# Side-chain swaps in a minibinder against 2-hydroxymuconate semialdehyde hydrolase

A binder at this site must cover nonpolar side chains while accommodating the charged groups scattered among them, which are costly to take out of water without a partner. The target is 2-hydroxymuconate semialdehyde hydrolase from the Terrabacteria group, and the binder is a 65-residue miniprotein with two helices. No experiment stands behind the structures or binding outcomes below; all are computed predictions.

Target sequence: MTEIHERTVTTNGYSTFLLESGAENPETVILLHGGGPGATASSNWRGFMPLLSEYRVLAPDLVGYGRTDHPDEGPAALLGWLRMRVEQVLALMDALGIARAHLVGNSMGGALAMHLLMAEPGRFQRVSLMGSAGGEAHPTPEVMRMVTFYKDPSMSALENLTTWFVYDEDLLDRSVSSIVAERHREIMRPEVRRSYTRFFSPTSTPAEAAVPPSALRRMPHPFLVVHGREDRFVAPESSVYLQQHLPNAQLHIFEKCGHWVQIEKAQGYAVLLRTFLSGAL

Starting binder: MNKERNAENLLELIPHSFVKAVEWFVYDFKEMKEDGASKEELEKFADDFFKNLIESFKPNLKWVL

Computed backbone of the complex, before any changes:
Amino acid sequence: MTEIHERTVTTNGYSTFLLESGAENPETVILLHGGGPGATASSNWRGFMPLLSEYRVLAPDLVGYGRTDHPDEGPAALLGWLRMRVEQVLALMDALGIARAHLVGNSMGGALAMHLLMAEPGRFQRVSLMGSAGGEAHPTPEVMRMVTFYKDPSMSALENLTTWFVYDEDLLDRSVSSIVAERHREIMRPEVRRSYTRFFSPTSTPAEAAVPPSALRRMPHPFLVVHGREDRFVAPESSVYLQQHLPNAQLHIFEKCGHWVQIEKAQGYAVLLRTFLSGAL
Amino acid sequence: MNKERNAENLLELIPHSFVKAVEWFVYDFKEMKEDGASKEELEKFADDFFKNLIESFKPNLKWVL
């Protein structure tokens, strides 16, 4: 049974909270959570971490989310926050003595993974992107509702938004209330609301995270790009775009799967991911 | 962190992100108009967007200077 430990590490003068498992394992995988309302390492990755038992797994709360610090004077828009998160992850690796790691990024965490590769390509090995932002970004009503979520932060609004993240609500029925309850507690924290509304607004959207195609073509890292076919927030065509521009990328699209592949197809994704990280794929 | 290794990427990233932000602004503007936003609301939205665009991207220049 995989034990998950909570840690706090000083990074660039502030506290980063993370989940860690398998600290004795020689290879490190860093899991980067998405950017939705109330997102945390726990809500995004805790249930998935035990499926990577042969790796040292780190899942930090990104700055401005969860139990990591919420700077009062943070950047006004998303691109500045992404740069802070790049610096956060690199500082975390330095503080833990990790020279190189694998990356797994969900949604905005996928965009962050690619921004990490742009900043320090030699610090990273294999990369998996899941329902990833940072590719061809097309505005959708669902993304704009997420961006403007705090116009109505009620429990029912969060429940409705959550039904848009998943394909099969019945798959999450037993855990939907716990996921929604955890995220609702997060969105009700004043510092979480302050951070979210500083990096997302009608004038500051996920579009700012888009990676230039020329930068994608210069990334030599092996990539595993995955996407849910029924993803309502990021069209699967965005992952086709990423695969076409990345020189060393493989693509898998899960049927009957929405935005949260690591929840809806956890076992299948874990098998695919572990095969990929081993070098066999 | 090696500032020179990041500068070329940032000089490419900043204008790309700028273009994408403007594309999303056009989408939002059209949606607000179709939803019945007033002329005053549309003008305020546009004014706020361009002010925020300058404020959001100007600080990133320090990383390429």

Each step modifies the best design so far and is compared with it.

## Step 1: H16Y and W24Y

In binder helix 1, H16 rests on target A210, V211 and P212, while W24 covers a broad target patch including H138, P139, M144 and P206. Taken together, the swaps appear to disfavor predicted binding, and both are dropped. The variant cannot be placed reliably. Tyrosine may cover less of the patch than tryptophan, but neither swap is isolated.

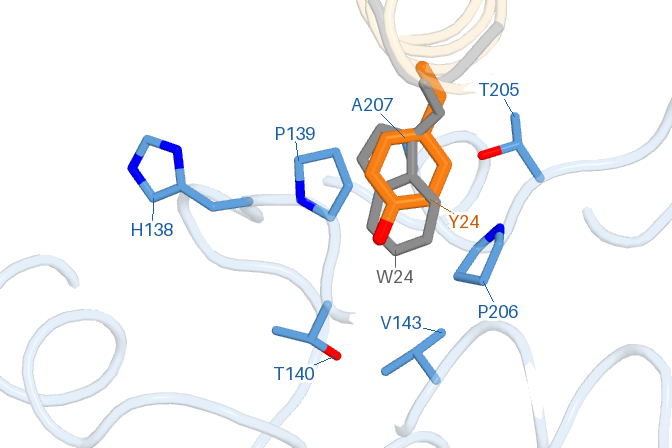
W24Y beside target H138, P139 and P206, with the old side chain gray, the new one orange and target residues blue. In every panel, a dashed line is a polar contact in that particular model; the text counts only contacts that most of the models share.

## Step 2: H16R and N60D

Binder H16 lies against target A210 to P212, and N60, in helix 2, grazes target L79 and R83. Predicted binding under these swaps is severely impaired. No dependable pose emerges, so the contacts cannot show whether either new charge is responsible.

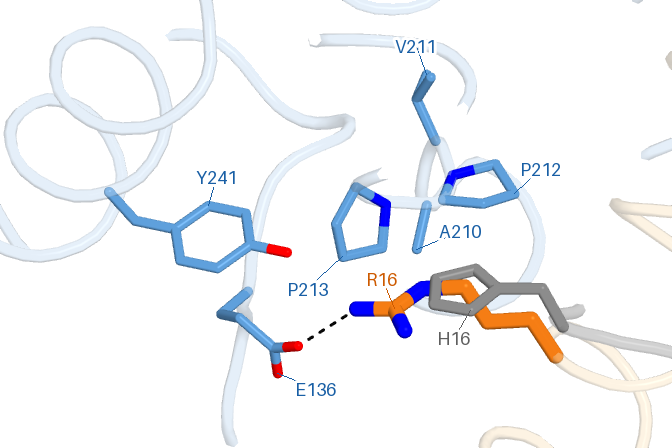
H16R near target E136, A210, V211 and P212.

## Step 3: S17E

Binder S17, in helix 1, touches target E208 and hydrogen-bonds to its backbone. The sequence containing S17E is predicted to bind far more loosely. Its placement is uncertain, but glutamate plausibly crowds the space and brings a negative charge beside an acidic target residue.

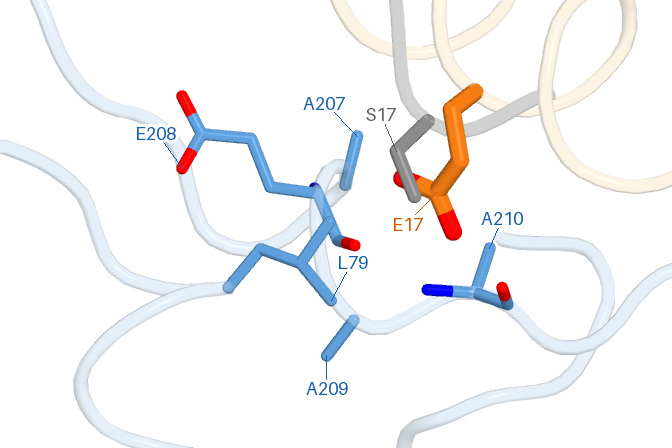
S17E beside target A207, E208 and A210.

## Step 4: W24Y and W63L

Binder W24 spans the patch around target P139 and P206, and W63, at the end of helix 2, leans on target R83. Against the best design so far, this variant loses heavily on predicted affinity. Its pose is unresolved. Sharing W24Y with step 1 casts suspicion on the smaller ring without proving it responsible.

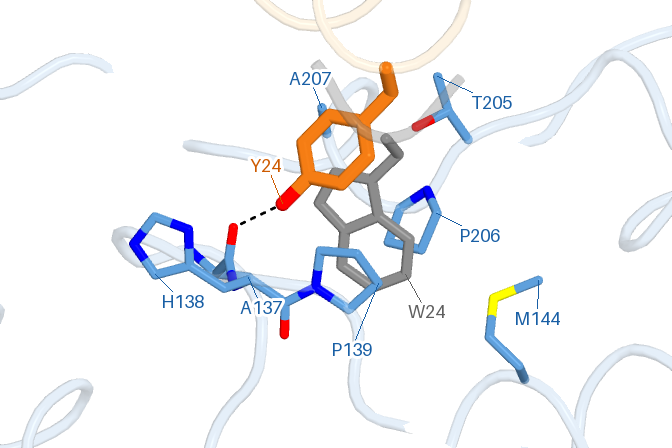
W24Y among target A137, P139, M144 and P206.

## Step 5: K20M and S56Y

Binder K20, in helix 1, touches target A210, and S56, in helix 2, touches target A77. The computed verdict on the pair is detrimental. With no trustworthy pose, the loss of lysine's charge and the added bulk of tyrosine both remain possible causes.

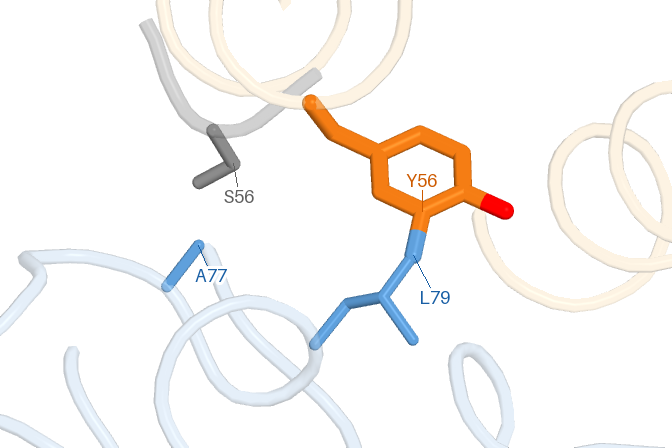
S56Y near target A77 and L79.

## Step 6: R5P and S56Q

Binder R5, early in helix 1, only brushes target P121, while S56 sits against target A77. Taken together, these swaps appear to disfavor predicted binding strongly. The new contacts are unclear. Proline lacks a backbone amide hydrogen and may disturb the helix, although the longer glutamine could also contribute.

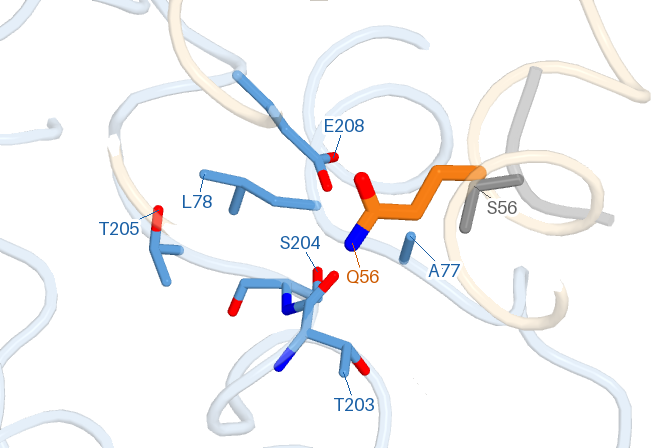
S56Q, overlaid on the earlier design's pose, near target A77, T203 and E208.

## Step 7: S17R and K20F

Binder S17 hydrogen-bonds to the target E208 backbone, and K20, one turn along, meets target A210. Predicted binding under this pair is impaired, and the binder has no well-defined placement. As in step 3, a long side chain may fit poorly at position 17, but K20F confounds the comparison.

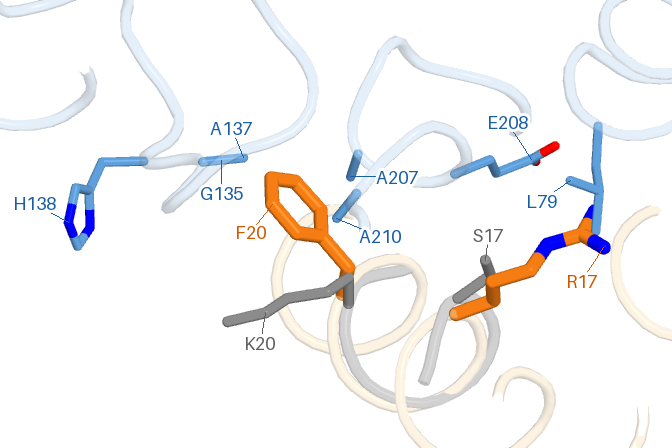
S17R and K20F, overlaid on the earlier design's pose, near target H138, E208 and A210.

## Step 8: E12H

Binder E12, in helix 1, touches target P212, hydrogen-bonds to target S214 and forms a salt bridge with target R218. The sequence containing E12H is expected to bind more loosely. Although its pose is uncertain, a mostly neutral histidine probably cannot replace a carboxylate paired with arginine.

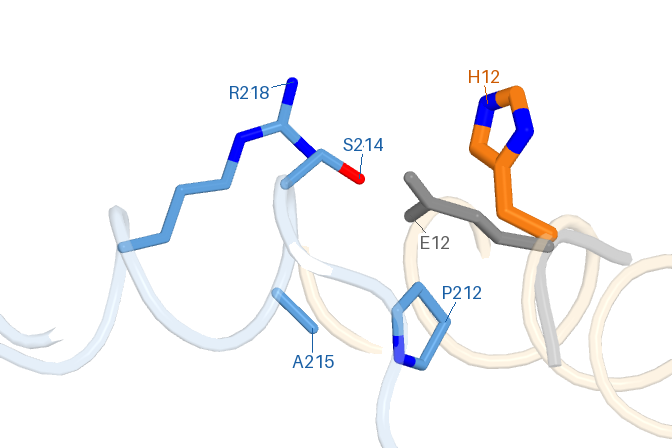
E12H beside target P212, S214 and R218.

## Step 9: M1Y

Binder M1, ahead of helix 1, makes glancing contact with target E120. Against the best design so far, still the starting sequence, M1Y loses on predicted affinity. No reliable pose results, and so slight an original contact does not explain the loss.

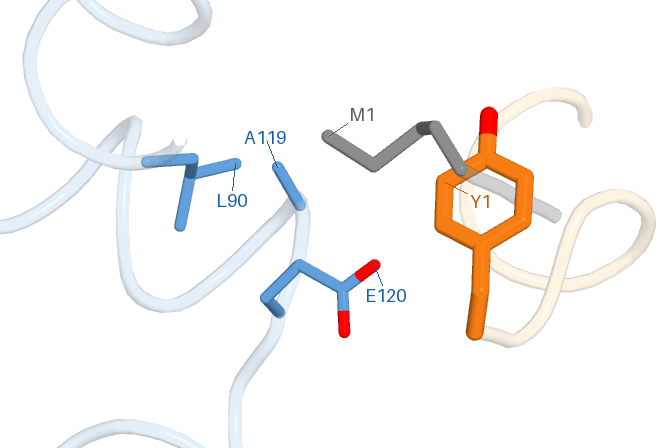
M1Y, overlaid on the earlier design's pose, near target L90, A119 and E120.

## Step 10: N60L and W63L

Binder N60 skims target L79 and R83, and W63 lies on that same arginine. The computed verdict is beneficial, and both swaps are carried forward.

Binder L60 now packs against target L79, while L63 keeps the contact with target R83. Elsewhere, binder R5 gains a hydrogen bond to the target A119 backbone, and binder N9 loses one to target R218. Leucine favors helices and may suit this nonpolar spot, though the credit cannot be divided. The result also points to W24Y as the likelier liability in step 4.

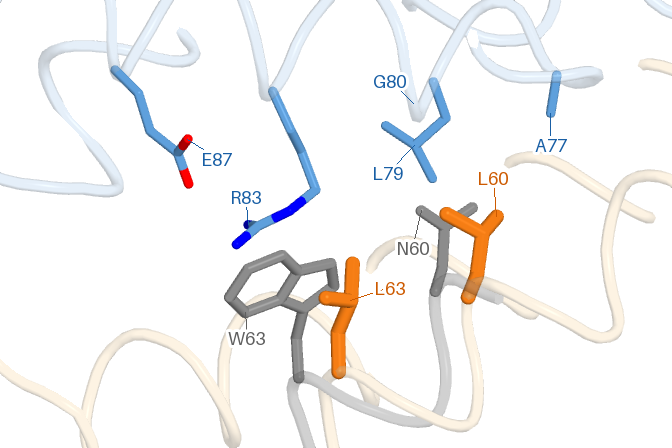
N60L and W63L beside target L79, G80 and R83.

## Step 11: I14F and W24T

Binder I14, in helix 1, scarcely reaches target L79, whereas W24 covers target P139, V143, M144 and T205 to A207. Taken together, the swaps appear to disfavor predicted binding strongly. The complex is poorly defined. Threonine is probably too small to replace the indole ring, and phenylalanine may add strain.

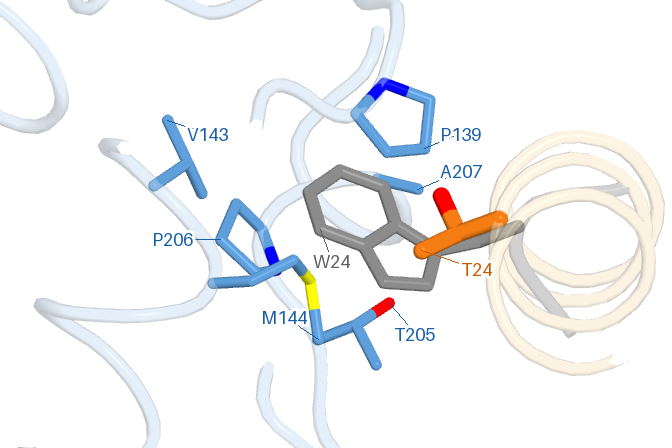
W24T, overlaid on the earlier design's pose, near target P139, M144 and P206.

## Step 12: H16F

Binder H16 contacts target A210 and P212. Predicted binding under H16F is impaired. Phenylalanine keeps both contacts and adds target V211 and P213, while binder R5 loses its hydrogen bond to target A119. Wider packing is thus no guarantee of improvement, and histidine's compact, polar ring may suit the position better.

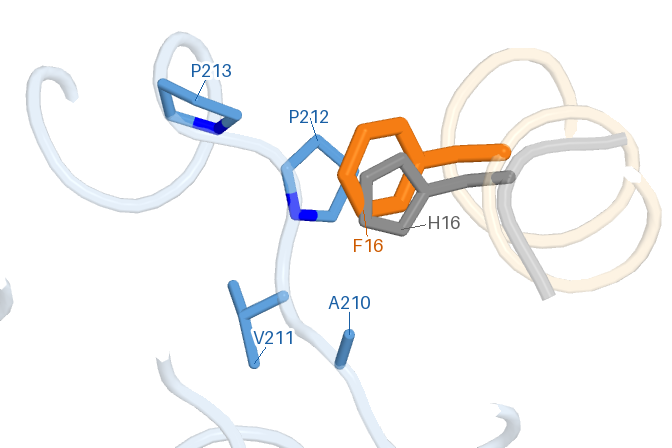
H16F against target A210, V211, P212 and P213.

## Step 13: S17L and F57M

Binder S17 and F57, one from each helix, both touch target E208, with the serine hydrogen-bonded to its backbone. The sequence containing both swaps is predicted to bind far more loosely. No clear pose is available. The result again fits limited room at position 17, although losing the aromatic ring at 57 may also matter.

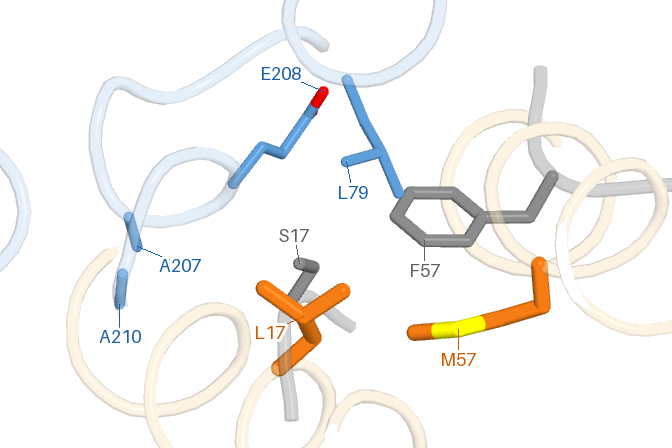
S17L and F57M around target L79, A207 and E208.

## Step 14: E12L and W24L

Binder E12 pairs with target S214 and R218, and W24 lies across the patch around target P139 and P206. Against the best design so far, this variant loses heavily on predicted affinity. Its geometry is uncertain, but leucine can supply neither a salt bridge nor a broad flat ring, so both swaps plausibly contribute.

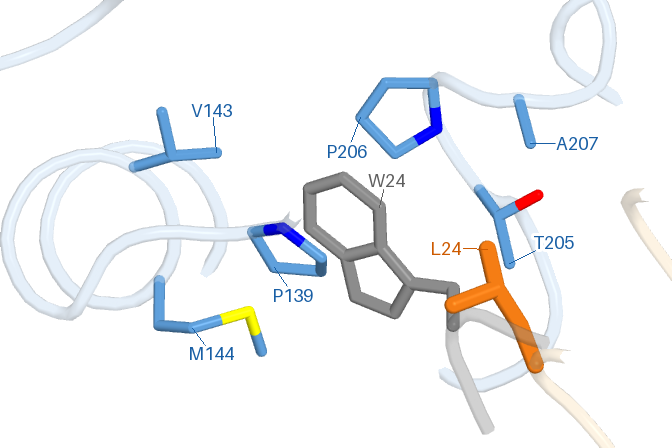
W24L among target P139, V143, M144 and P206.

## Step 15: M1S and N9F

Binder M1 now rests on target L90, and N9, in helix 1, touches target M118 and hydrogen-bonds to its backbone. The computed verdict is detrimental, so the step 10 design stays.

Binder S1 makes no lasting contact, and F9 touches target M118 without the hydrogen bond. These losses seem to outweigh a new hydrogen bond from binder N2 to target E120.

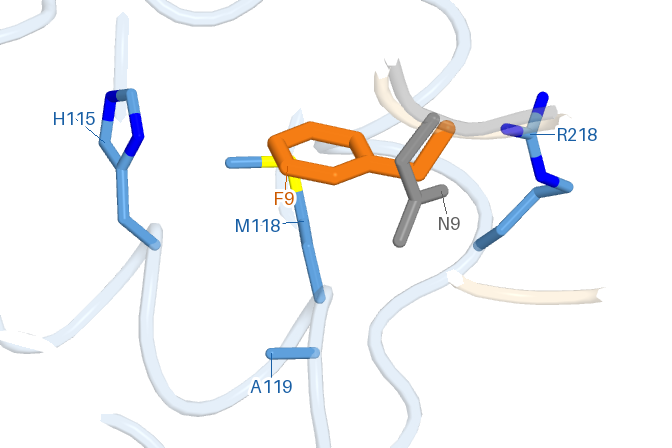
N9F beside target H115, M118, A119 and R218.

## Step 16: P59E and L60N

In helix 2, binder P59 has no stable target contact, and L60, here returned to the starting asparagine, touches target L79. Taken together, the swaps appear to favor predicted binding strongly, and both are kept.

Binder E59 packs against target A76, while N60 still meets target L79 and also hydrogen-bonds to target E208. Binder H16 and K20 now reach target E136, and binder R5 forms a salt bridge with target E120. Among the contacts lost is the hydrogen bond from binder S17. Removing proline may regularize helix 2 and let the interface resettle, but this cannot be separated from the effect of asparagine.

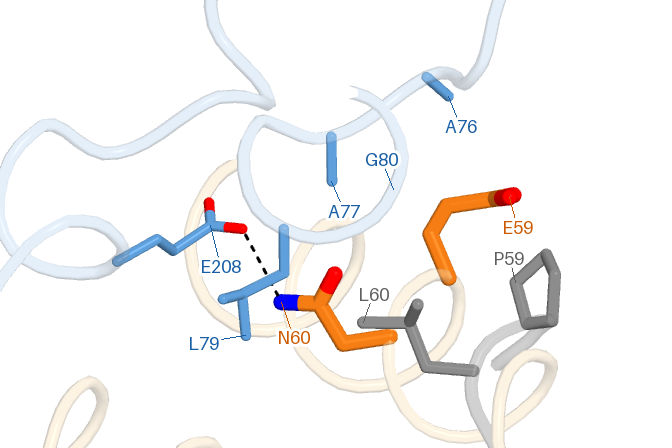
P59E and L60N near target A76, L79 and E208.

## Step 17: N6Y

Binder N6, in helix 1, now only grazes target R83. Predicted binding under N6Y is improved, and the swap is kept.

The tyrosine packs against target R83, H115, M118 and A119 and hydrogen-bonds to that histidine. Binder N9 regains its bond to target R218, while binder R5 loses its salt bridge and its hydrogen bond to the target backbone. The ring probably fills space that asparagine leaves open, with a polar partner available for its hydroxyl.

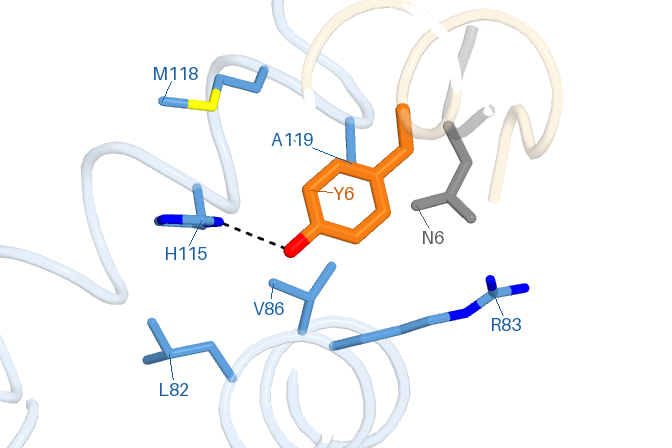
N6Y among target R83, H115, M118 and A119.

## The design with N6Y, P59E and W63L

The best design overall comes from step 17. It has a confidently modelled interface and is predicted to bind far better than the start.

Final binder: MNKERYAENLLELIPHSFVKAVEWFVYDFKEMKEDGASKEELEKFADDFFKNLIESFKENLKLVL

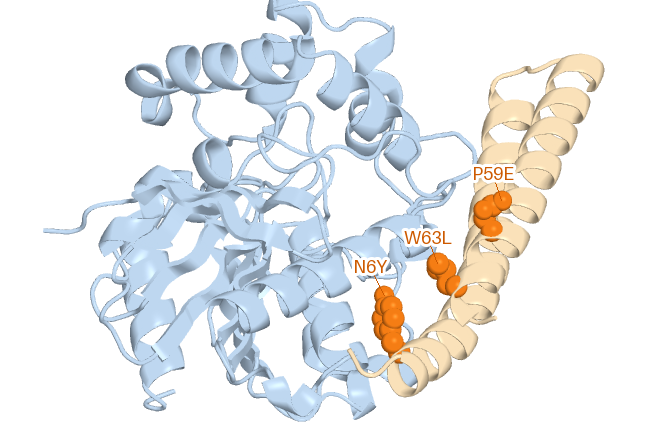
The final complex, with the target pale blue, the binder pale orange and side chains that differ from the start as orange spheres.

## What the target wants from a binder

The predictions favor an aromatic anchor toward each end of binder helix 1: tyrosine at 6, against target H115 and M118, and tryptophan at 24, across target P139 and P206. Every variant replacing W24 fares worse, although each carries a second swap. Between the anchors, the favored residues are polar, with N9 bonding to the target M118 backbone, E12 to target S214 and R218, and H16 and K20 to target E136. Position 17 seems to need a small side chain, since serine remains compatible after its hydrogen bond is gone.

On helix 2, the predictions favor E59, N60 and L63 in combination, packing along target A76, L79 and G80, while binder S56 and N60 hydrogen-bond to target E208. They argue against an acid at 17, phenylalanine at 16 and losing the carboxylate at 12. More tentatively, because the evidence comes from paired swaps, they also discourage bulk at 17 or 56 and proline within either helix.